Antibody Fv variants against an addiction module antidote protein

The target was an addiction module antidote protein from Pseudomonadota: MTVTTREFDAARYLKNEKMMAMYLETVLEEGTTAEFIQALNTVARAKGMSELAEKTGIGRESLYKTLSSEKPRFDTILKIISALGLSLSINAKDAVA

The starting Fv, numbered sequentially along each chain, was: VH: QVQLQESGPGLVKPSETLSLTCTVSGFSSDRHYYHWVRQAPGKGLEWLGVINYSGNTNYNTPFTSRLTISVDTSKNQFSLKLSSVTAADTAVYYCARGYRRYISHWGQGTLVTVSS VL: EIVLTQSPDFQSVTPKEKVTITCRASQSVSFYLHWYQQKPDQSPKLLIKHALMLASGIPSRFSGSGSGTDFTLTINSLEAEDAATYYCQQKQSRPWTFGQGTKLEIK

Predicted structure:
Amino acid sequence: MTVTTREFDAARYLKNEKMMAMYLETVLEEGTTAEFIQALNTVARAKGMSELAEKTGIGRESLYKTLSSEKPRFDTILKIISALGLSLSINAKDAVA
Amino acid sequence: QVQLQESGPGLVKPSETLSLTCTVSGFSSDRHYYHWVRQAPGKGLEWLGVINYSGNTNYNTPFTSRLTISVDTSKNQFSLKLSSVTAADTAVYYCARGYRRYISHWGQGTLVTVSS
Amino acid sequence: EIVLTQSPDFQSVTPKEKVTITCRASQSVSFYLHWYQQKPDQSPKLLIKHALMLASGIPSRFSGSGSGTDFTLTINSLEAEDAATYYCQQKQSRPWTFGQGTKLEIK
């Protein structure tokens, strides 16, 4: 009966890589680490874990464990982000921006 | 459940300094940016400036010579001083909290009238 | 400075109608265009962030679209409580700027 807000929001944002990036960036900026991992899990499941495993070279079971972990390995998170067609950048904190 | 509350005098004489304080429940994260925005009666929103937890500021160009924003993390407060005010500075002044690109929470606003 | 021009300035609307408000930026702001609602005698409230994303607690009748220079806020089935002034805001580059506002009144 009730669709969870996060699942519905992720489906809306999976049209292309730019929209996936905005969704994940917003959750990273506003939420906890756990919320970001959950958002990443939602995107990864919608994309397909088998495809993601193929692209990352990481076993599917290992991907599931990472995306359900409270403290996942950062190198694994970077591989998942890259396989989604995304990249991270680091910017100086700047009130002037 | 963030709450922001403006405080300070509602009446300021021309040529004096307008001084306001914003008290923030949960003022604690270096991910947050704290803003002053004002709204003249019947007019739109005007961004004045922003400060982060470390005290770094950026001011809107017309105000760079008159505006000072500062932070006191021990009191969970940030403040506004606008010097040399005129009637054109009469407005509702909002403090606000946001992220790098948008404002997520607004105070209730306080009217400041500049009048003799 | 990036100027945001909203259209219309004012619109008198009937409940249950679909309402569209536009915001045009003087240069590209990518997706960094946000919408706020300000009801009479109240503070602004975030409606839409990053052009497309509904803020927490905002009814699904609100939606945003666009990127670059042309943006739209849509209210799919207007309710009486939606009588307010709506502002777009950008932070692609400094200074932070707002549109001039669009006031909606209920007929």

All structures and binding outcomes described here were predicted, and none was measured.

Round 1. In silico, heavy-chain Tyr33→Ile in CDR-H1 and light-chain Tyr32→Leu in CDR-L1 together lowered affinity for the target. The heavy-chain tyrosine had only grazed target Asp94, and the light-chain tyrosine target Glu25. The variant could not be placed reliably on the target, which such marginal contacts did not explain. One or both rings may have supported the shape of the binding loops. The starting design remained the running best.

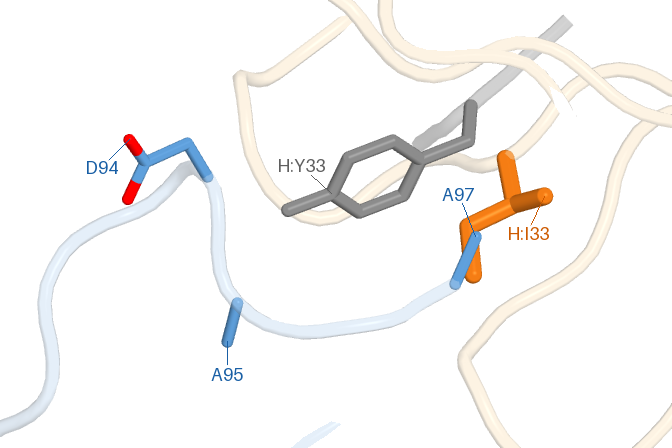
Heavy-chain Tyr33→Ile, with the old side chain in gray, the new one in orange, and target Asp94, Ala95 and Ala97 in blue. Throughout, dashed lines are the polar contacts of just the one model drawn; only those that persist from model to model count as bonds in the text.

Round 2. The variant carrying light-chain Met53→Val in CDR-L2 was predicted to bind more tightly than the running best. Methionine had rested against target Tyr13 and Thr26; valine kept those partners and added Met22 and Tyr23. Nearby, light-chain His50 gained packing against target Met22 and Glu25, and the backbone of light-chain Leu54 formed a hydrogen bond to target Tyr13. The shorter, branched side chain probably let the loop settle closer to this helical surface. The substitution was kept.

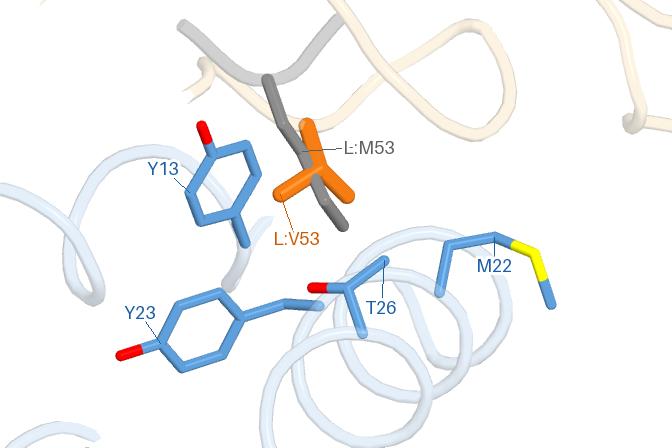
Light-chain Met53→Val with target Tyr13, Met22, Tyr23 and Thr26.

Round 3. After heavy-chain Tyr33→Ile in CDR-H1 and Tyr102→His in CDR-H3, predicted binding was greatly reduced. In the running best, heavy-chain Tyr33 lay against target Val96 and Ala97, while heavy-chain Tyr102 both packed against target Glu30 and hydrogen-bonded to it. No dependable model of the new complex emerged. Histidine may have been too short to reach the glutamate, but its effect was not isolated. Neither substitution was retained.

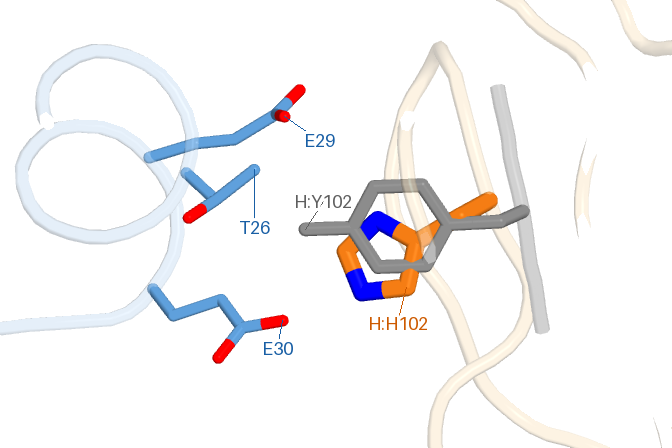
Heavy-chain Tyr102→His, laid onto the earlier design's pose, with target Thr26, Glu29 and Glu30.

Round 4. With heavy-chain Asn52→Phe in CDR-H2 and light-chain Phe31→Arg in CDR-L1, the Fv ranked below the running best in predicted binding. The asparagine had hydrogen-bonded to the backbone of target Ala95, and light-chain Phe31 had covered target Lys18 and Met22. The variant's binding mode was uncertain. An arginine beside that lysine could have caused repulsion, although either change might have been responsible. Both were dropped.

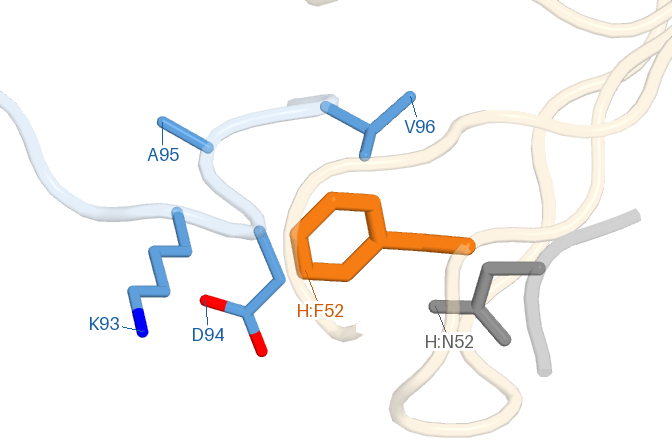
Heavy-chain Asn52→Phe with target Lys93, Asp94, Ala95 and Val96.

Round 5. As a result of light-chain Lys49→Pro, in the framework just before CDR-L2, computed affinity increased. Lysine had lain along target Thr26 and Glu30 and formed a salt bridge with the latter. Proline merely brushed Thr26, but neighbouring light-chain His50 gained a hydrogen bond to that threonine. Salt bridges can yield little once the cost of shedding water is paid, and the rigid proline may have positioned the histidine more favorably. This variant became the running best.

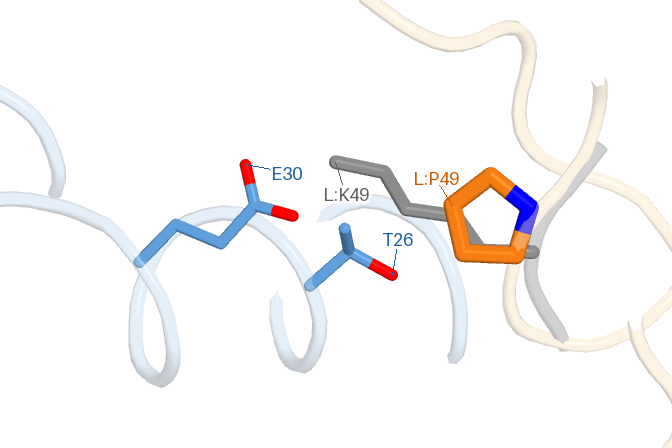
Light-chain Lys49→Pro with target Thr26 and Glu30.

Round 6. Heavy-chain Val50→Leu in CDR-H2 and light-chain Leu54→Val in CDR-L2 made no appreciable difference to modelled complex formation. The new leucine turned a glancing contact with target Ala97 into packing, and heavy-chain Asn58 gained a hydrogen bond to that alanine's backbone. The new valine met target Arg12 and preserved the backbone hydrogen bond to target Tyr13. The added contacts brought no evident benefit, and the running best stood.

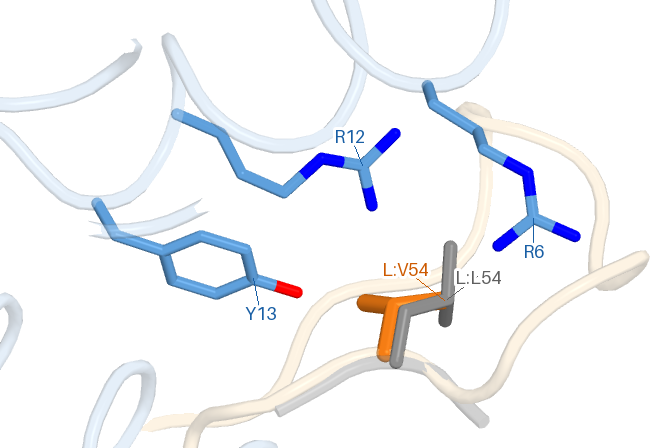
Light-chain Leu54→Val with target Arg6, Arg12 and Tyr13.

Round 7. In silico, heavy-chain Thr57→Ala in CDR-H2 and light-chain Arg94→Glu in CDR-L3 left affinity about the same. Threonine and alanine alike only skimmed target Val96. The arginine had hydrogen-bonded to the backbone of target Val96 and Ala97, whereas glutamate made only faint contact with Val96. Tolerance of this charge reversal suggested that those bonds contributed little. The pair was not carried forward.

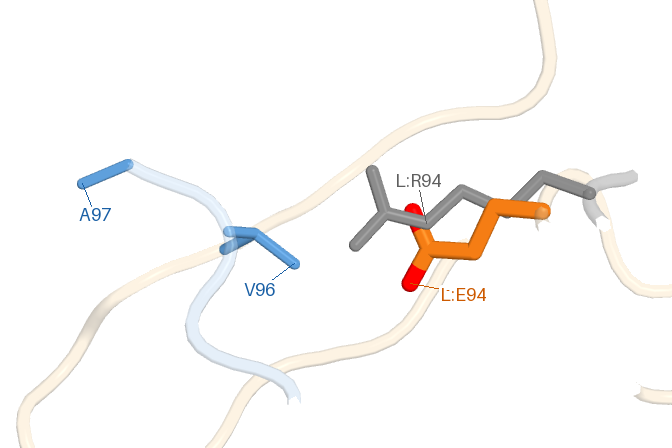
Light-chain Arg94→Glu with target Val96 and Ala97.

Round 8. The complex between the target and the heavy-chain Asn56→Phe variant was predicted to be less tight than that of the running best. This CDR-H2 asparagine had sat at the fringe of target Ala95 and Val96, and the phenylalanine pressed against Ala95. The contacts offered no clear reason for the decline, though an alanine gives a large ring little surface to cover. The variant was set aside.

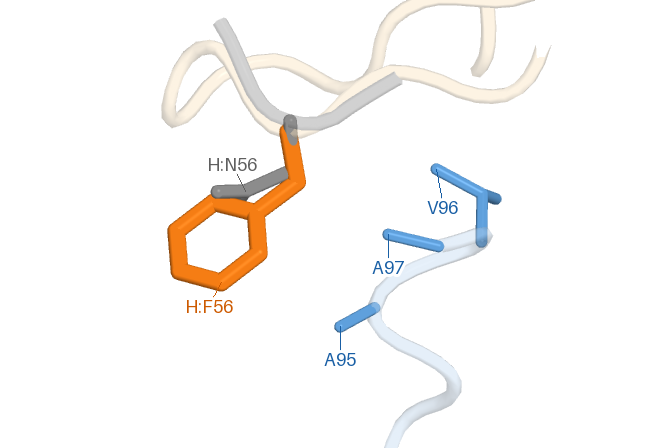
Heavy-chain Asn56→Phe with target Ala95, Val96 and Ala97.

Round 9. After light-chain Phe31→Trp in CDR-L1, modelled binding was reduced. Tryptophan lay against target Lys18 and Met22, as phenylalanine had, and light-chain Leu52 gained contact with target Tyr13. No lost contact accounted for the result; the larger indole may simply have fitted the same surface less comfortably. Phenylalanine was retained.

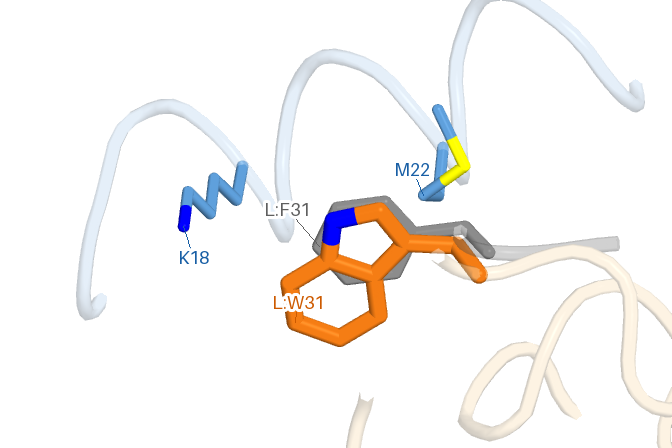
Light-chain Phe31→Trp with target Lys18 and Met22.

Round 10. With heavy-chain Thr57→Pro in CDR-H2 and light-chain Leu52→Asp in CDR-L2, the Fv ranked far below the running best in expected affinity. The threonine had scarcely reached target Val96, but the leucine had nestled against target Met19 and Met22. The variant had no convincing placement on the target. A carboxylate would be poorly accommodated between methionines, and proline could also have distorted its own loop, so the cause remained unassigned. Both substitutions were discarded.

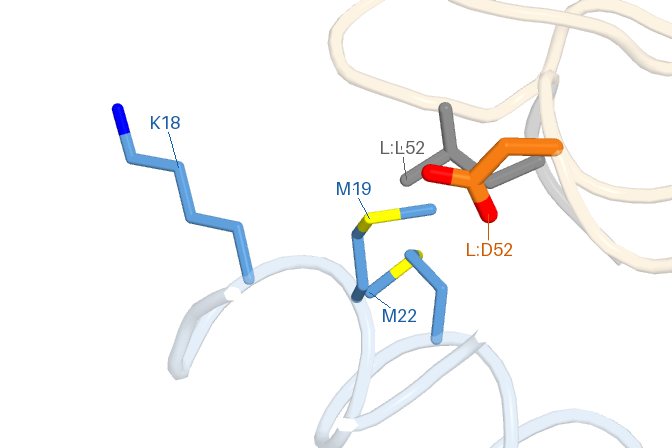
Light-chain Leu52→Asp, laid onto the earlier design's pose, with target Lys18, Met19 and Met22.

Round 11. As a result of heavy-chain Tyr53→Thr in CDR-H2 and Arg100→Thr in CDR-H3, predicted affinity rose. Neither residue at heavy-chain position 53 made a lasting target contact. Heavy-chain Arg100 had formed a salt bridge with target Asp94 and a backbone hydrogen bond to target Glu29. Threonine gave up the bridge, kept the backbone bond, and added side-chain hydrogen bonding and packing with Glu29. Meanwhile, heavy-chain Asn58 lost its packing against target Val96. Closer engagement of the glutamate plausibly outweighed these losses, although an indirect contribution from position 53 could not be excluded. Both substitutions entered the running best.

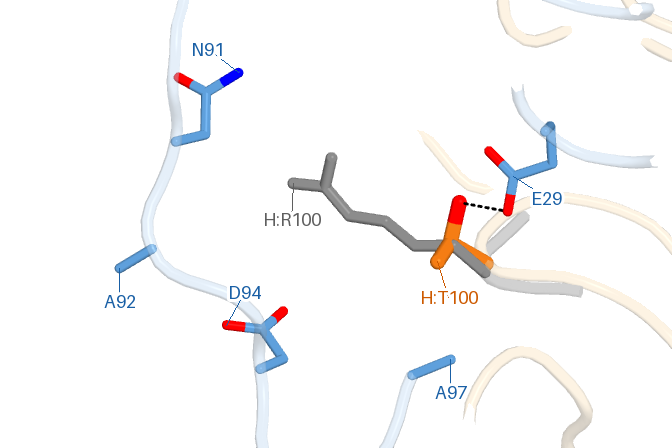
Heavy-chain Arg100→Thr with target Glu29, Asn91, Ala92, Asp94 and Ala97.

Round 12. Light-chain Ser56→Lys in CDR-L2 had essentially no consequence for predicted complex formation. Serine had just reached target Arg6, and lysine found no stable partner on the target. The position apparently lay at the rim, where a flexible, charged side chain could point into solvent. The running best was unchanged.

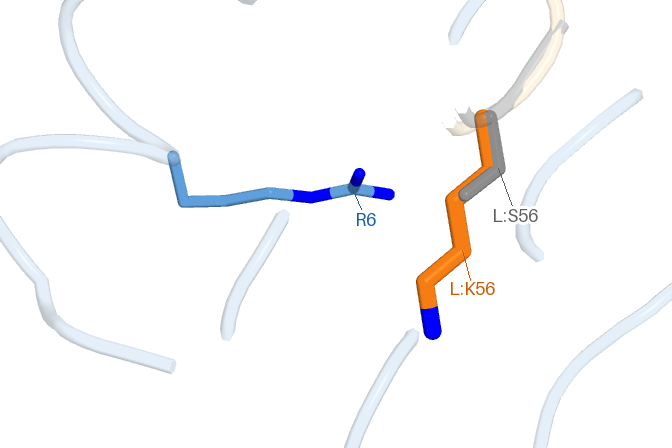
Light-chain Ser56→Lys with target Arg6.

Round 13. In silico, light-chain Trp96→Leu in CDR-L3 lowered affinity. Tryptophan had hydrogen-bonded to the backbone of target Ala97; leucine, whose side chain has no donor, made no persistent contact. Heavy-chain Thr100 also lost its hydrogen bonds to target Glu29, and light-chain Arg94 its bond to the backbone of target Val96. The indole therefore seemed to help organize loops from both chains, and it stayed in place.

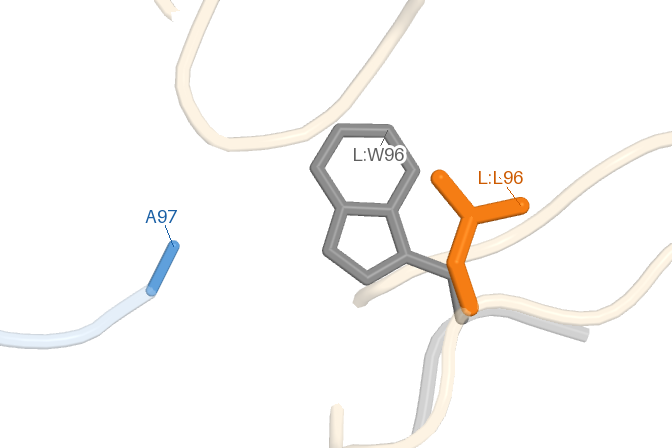
Light-chain Trp96→Leu with target Ala97.

Round 14. The variant combining heavy-chain Asn52→Leu and Asn56→Phe, both in CDR-H2, was predicted to bind more tightly than the running best. Position 52 exchanged a hydrogen bond to the backbone of target Ala95 for packing against target Lys93 and Asp94. Position 56, by then resting on Ala95, shifted to target Asp94 and Ala97. Target Val96 lost its packing with heavy-chain Tyr33 and Val50 but met heavy-chain Thr100, and the hydrogen bond to its backbone passed from light-chain Arg94 to light-chain Lys91. Light-chain His50 also picked up packing against target Glu25. Since Asn56→Phe alone had been unfavorable in round 8, its effect probably depended on its surroundings, whether the new leucine or the round 11 substitutions. The pair was carried forward.

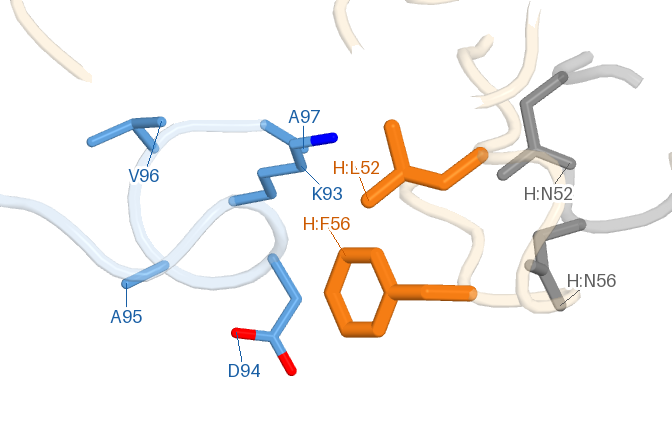
Heavy-chain Asn52→Leu and Asn56→Phe with target Lys93, Asp94, Ala95, Val96 and Ala97.

Round 15. After heavy-chain Leu52→Arg in CDR-H2, computed binding was about unchanged. Leucine had leaned on target Lys93 and Asp94. Arginine still packed against the lysine and formed a salt bridge with the aspartate, but brought its positive charge close to that of the lysine. Attraction and repulsion may have roughly cancelled. Leucine was retained.

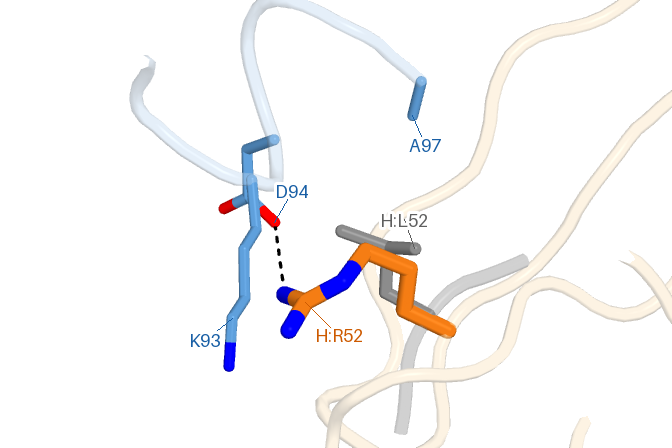
Heavy-chain Leu52→Arg with target Lys93, Asp94 and Ala97.

Round 16. With heavy-chain Asp30→Tyr in CDR-H1 and Tyr99→His in CDR-H3, the Fv fell far below the running best in predicted binding. The backbone of heavy-chain Asp30 had hydrogen-bonded to target Lys93, and heavy-chain Tyr99 had lain across target Glu29 and Glu30. The new complex could not be modelled with confidence. Poorer packing by the smaller histidine, crowding by the new tyrosine, or both could have been responsible. Neither substitution was kept.

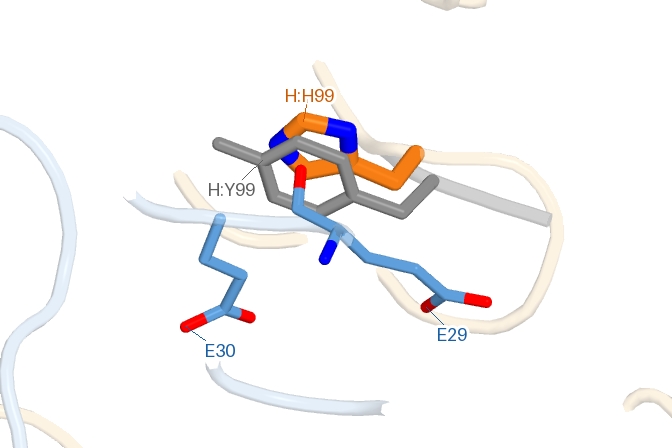
Heavy-chain Tyr99→His with target Glu29 and Glu30.

The best design overall was that of round 14, carrying heavy-chain Asn52→Leu, Tyr53→Thr, Asn56→Phe and Arg100→Thr with light-chain Lys49→Pro and Met53→Val. It was predicted to bind far better than the starting Fv, and its interface was modelled with moderate confidence. Its sequence was: VH: QVQLQESGPGLVKPSETLSLTCTVSGFSSDRHYYHWVRQAPGKGLEWLGVILTSGFTNYNTPFTSRLTISVDTSKNQFSLKLSSVTAADTAVYYCARGYTRYISHWGQGTLVTVSS VL: EIVLTQSPDFQSVTPKEKVTITCRASQSVSFYLHWYQQKPDQSPKLLIPHALVLASGIPSRFSGSGSGTDFTLTINSLEAEDAATYYCQQKQSRPWTFGQGTKLEIK

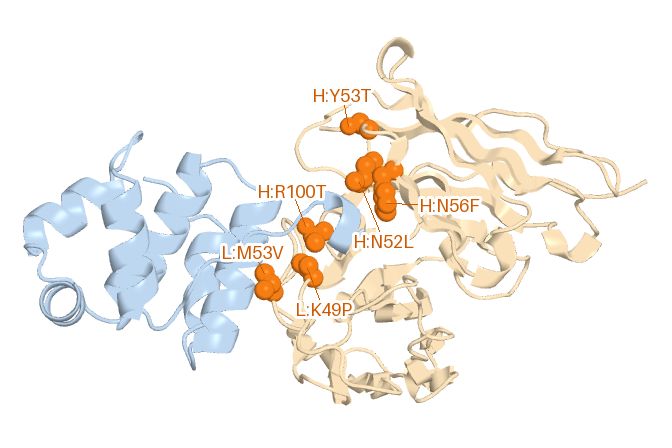
The whole final complex, with the target in pale blue, the binder in pale orange, and side chains that differ from the start as orange spheres.

On the helical surface around target Tyr13, Met19, Met22 and Thr26, the predictions favored closely fitting, largely nonpolar light-chain residues: valine over methionine at 53, phenylalanine over tryptophan at 31, and proline over lysine at 49, beside a hydrogen-bonding His50. Light-chain Leu52 completed this patch. Charges at light-chain 31 or 52 appeared best avoided, although each was tested only in a pair.

At target Glu29 and Glu30, the favored partners were neutral side chains able to pack and donate hydrogen bonds, namely heavy-chain Tyr99, Thr100 and Tyr102, while heavy-chain Arg31 engaged the nearby target backbone. Histidine in place of either tyrosine accompanied a large predicted loss, again in paired substitutions.

Along target Lys93 to Ala97, the predictions favored heavy-chain Phe56 together with leucine or arginine at 52, and hydrogen bonds to the target backbone from residues such as heavy-chain Tyr33 and light-chain Trp96. Variants that replaced either of those last two rings with an aliphatic side chain ranked lower, though only the tryptophan was tested alone. Light-chain positions 56 and 94 appeared tolerant of changes in charge, and nowhere did a salt bridge by itself signal higher predicted affinity.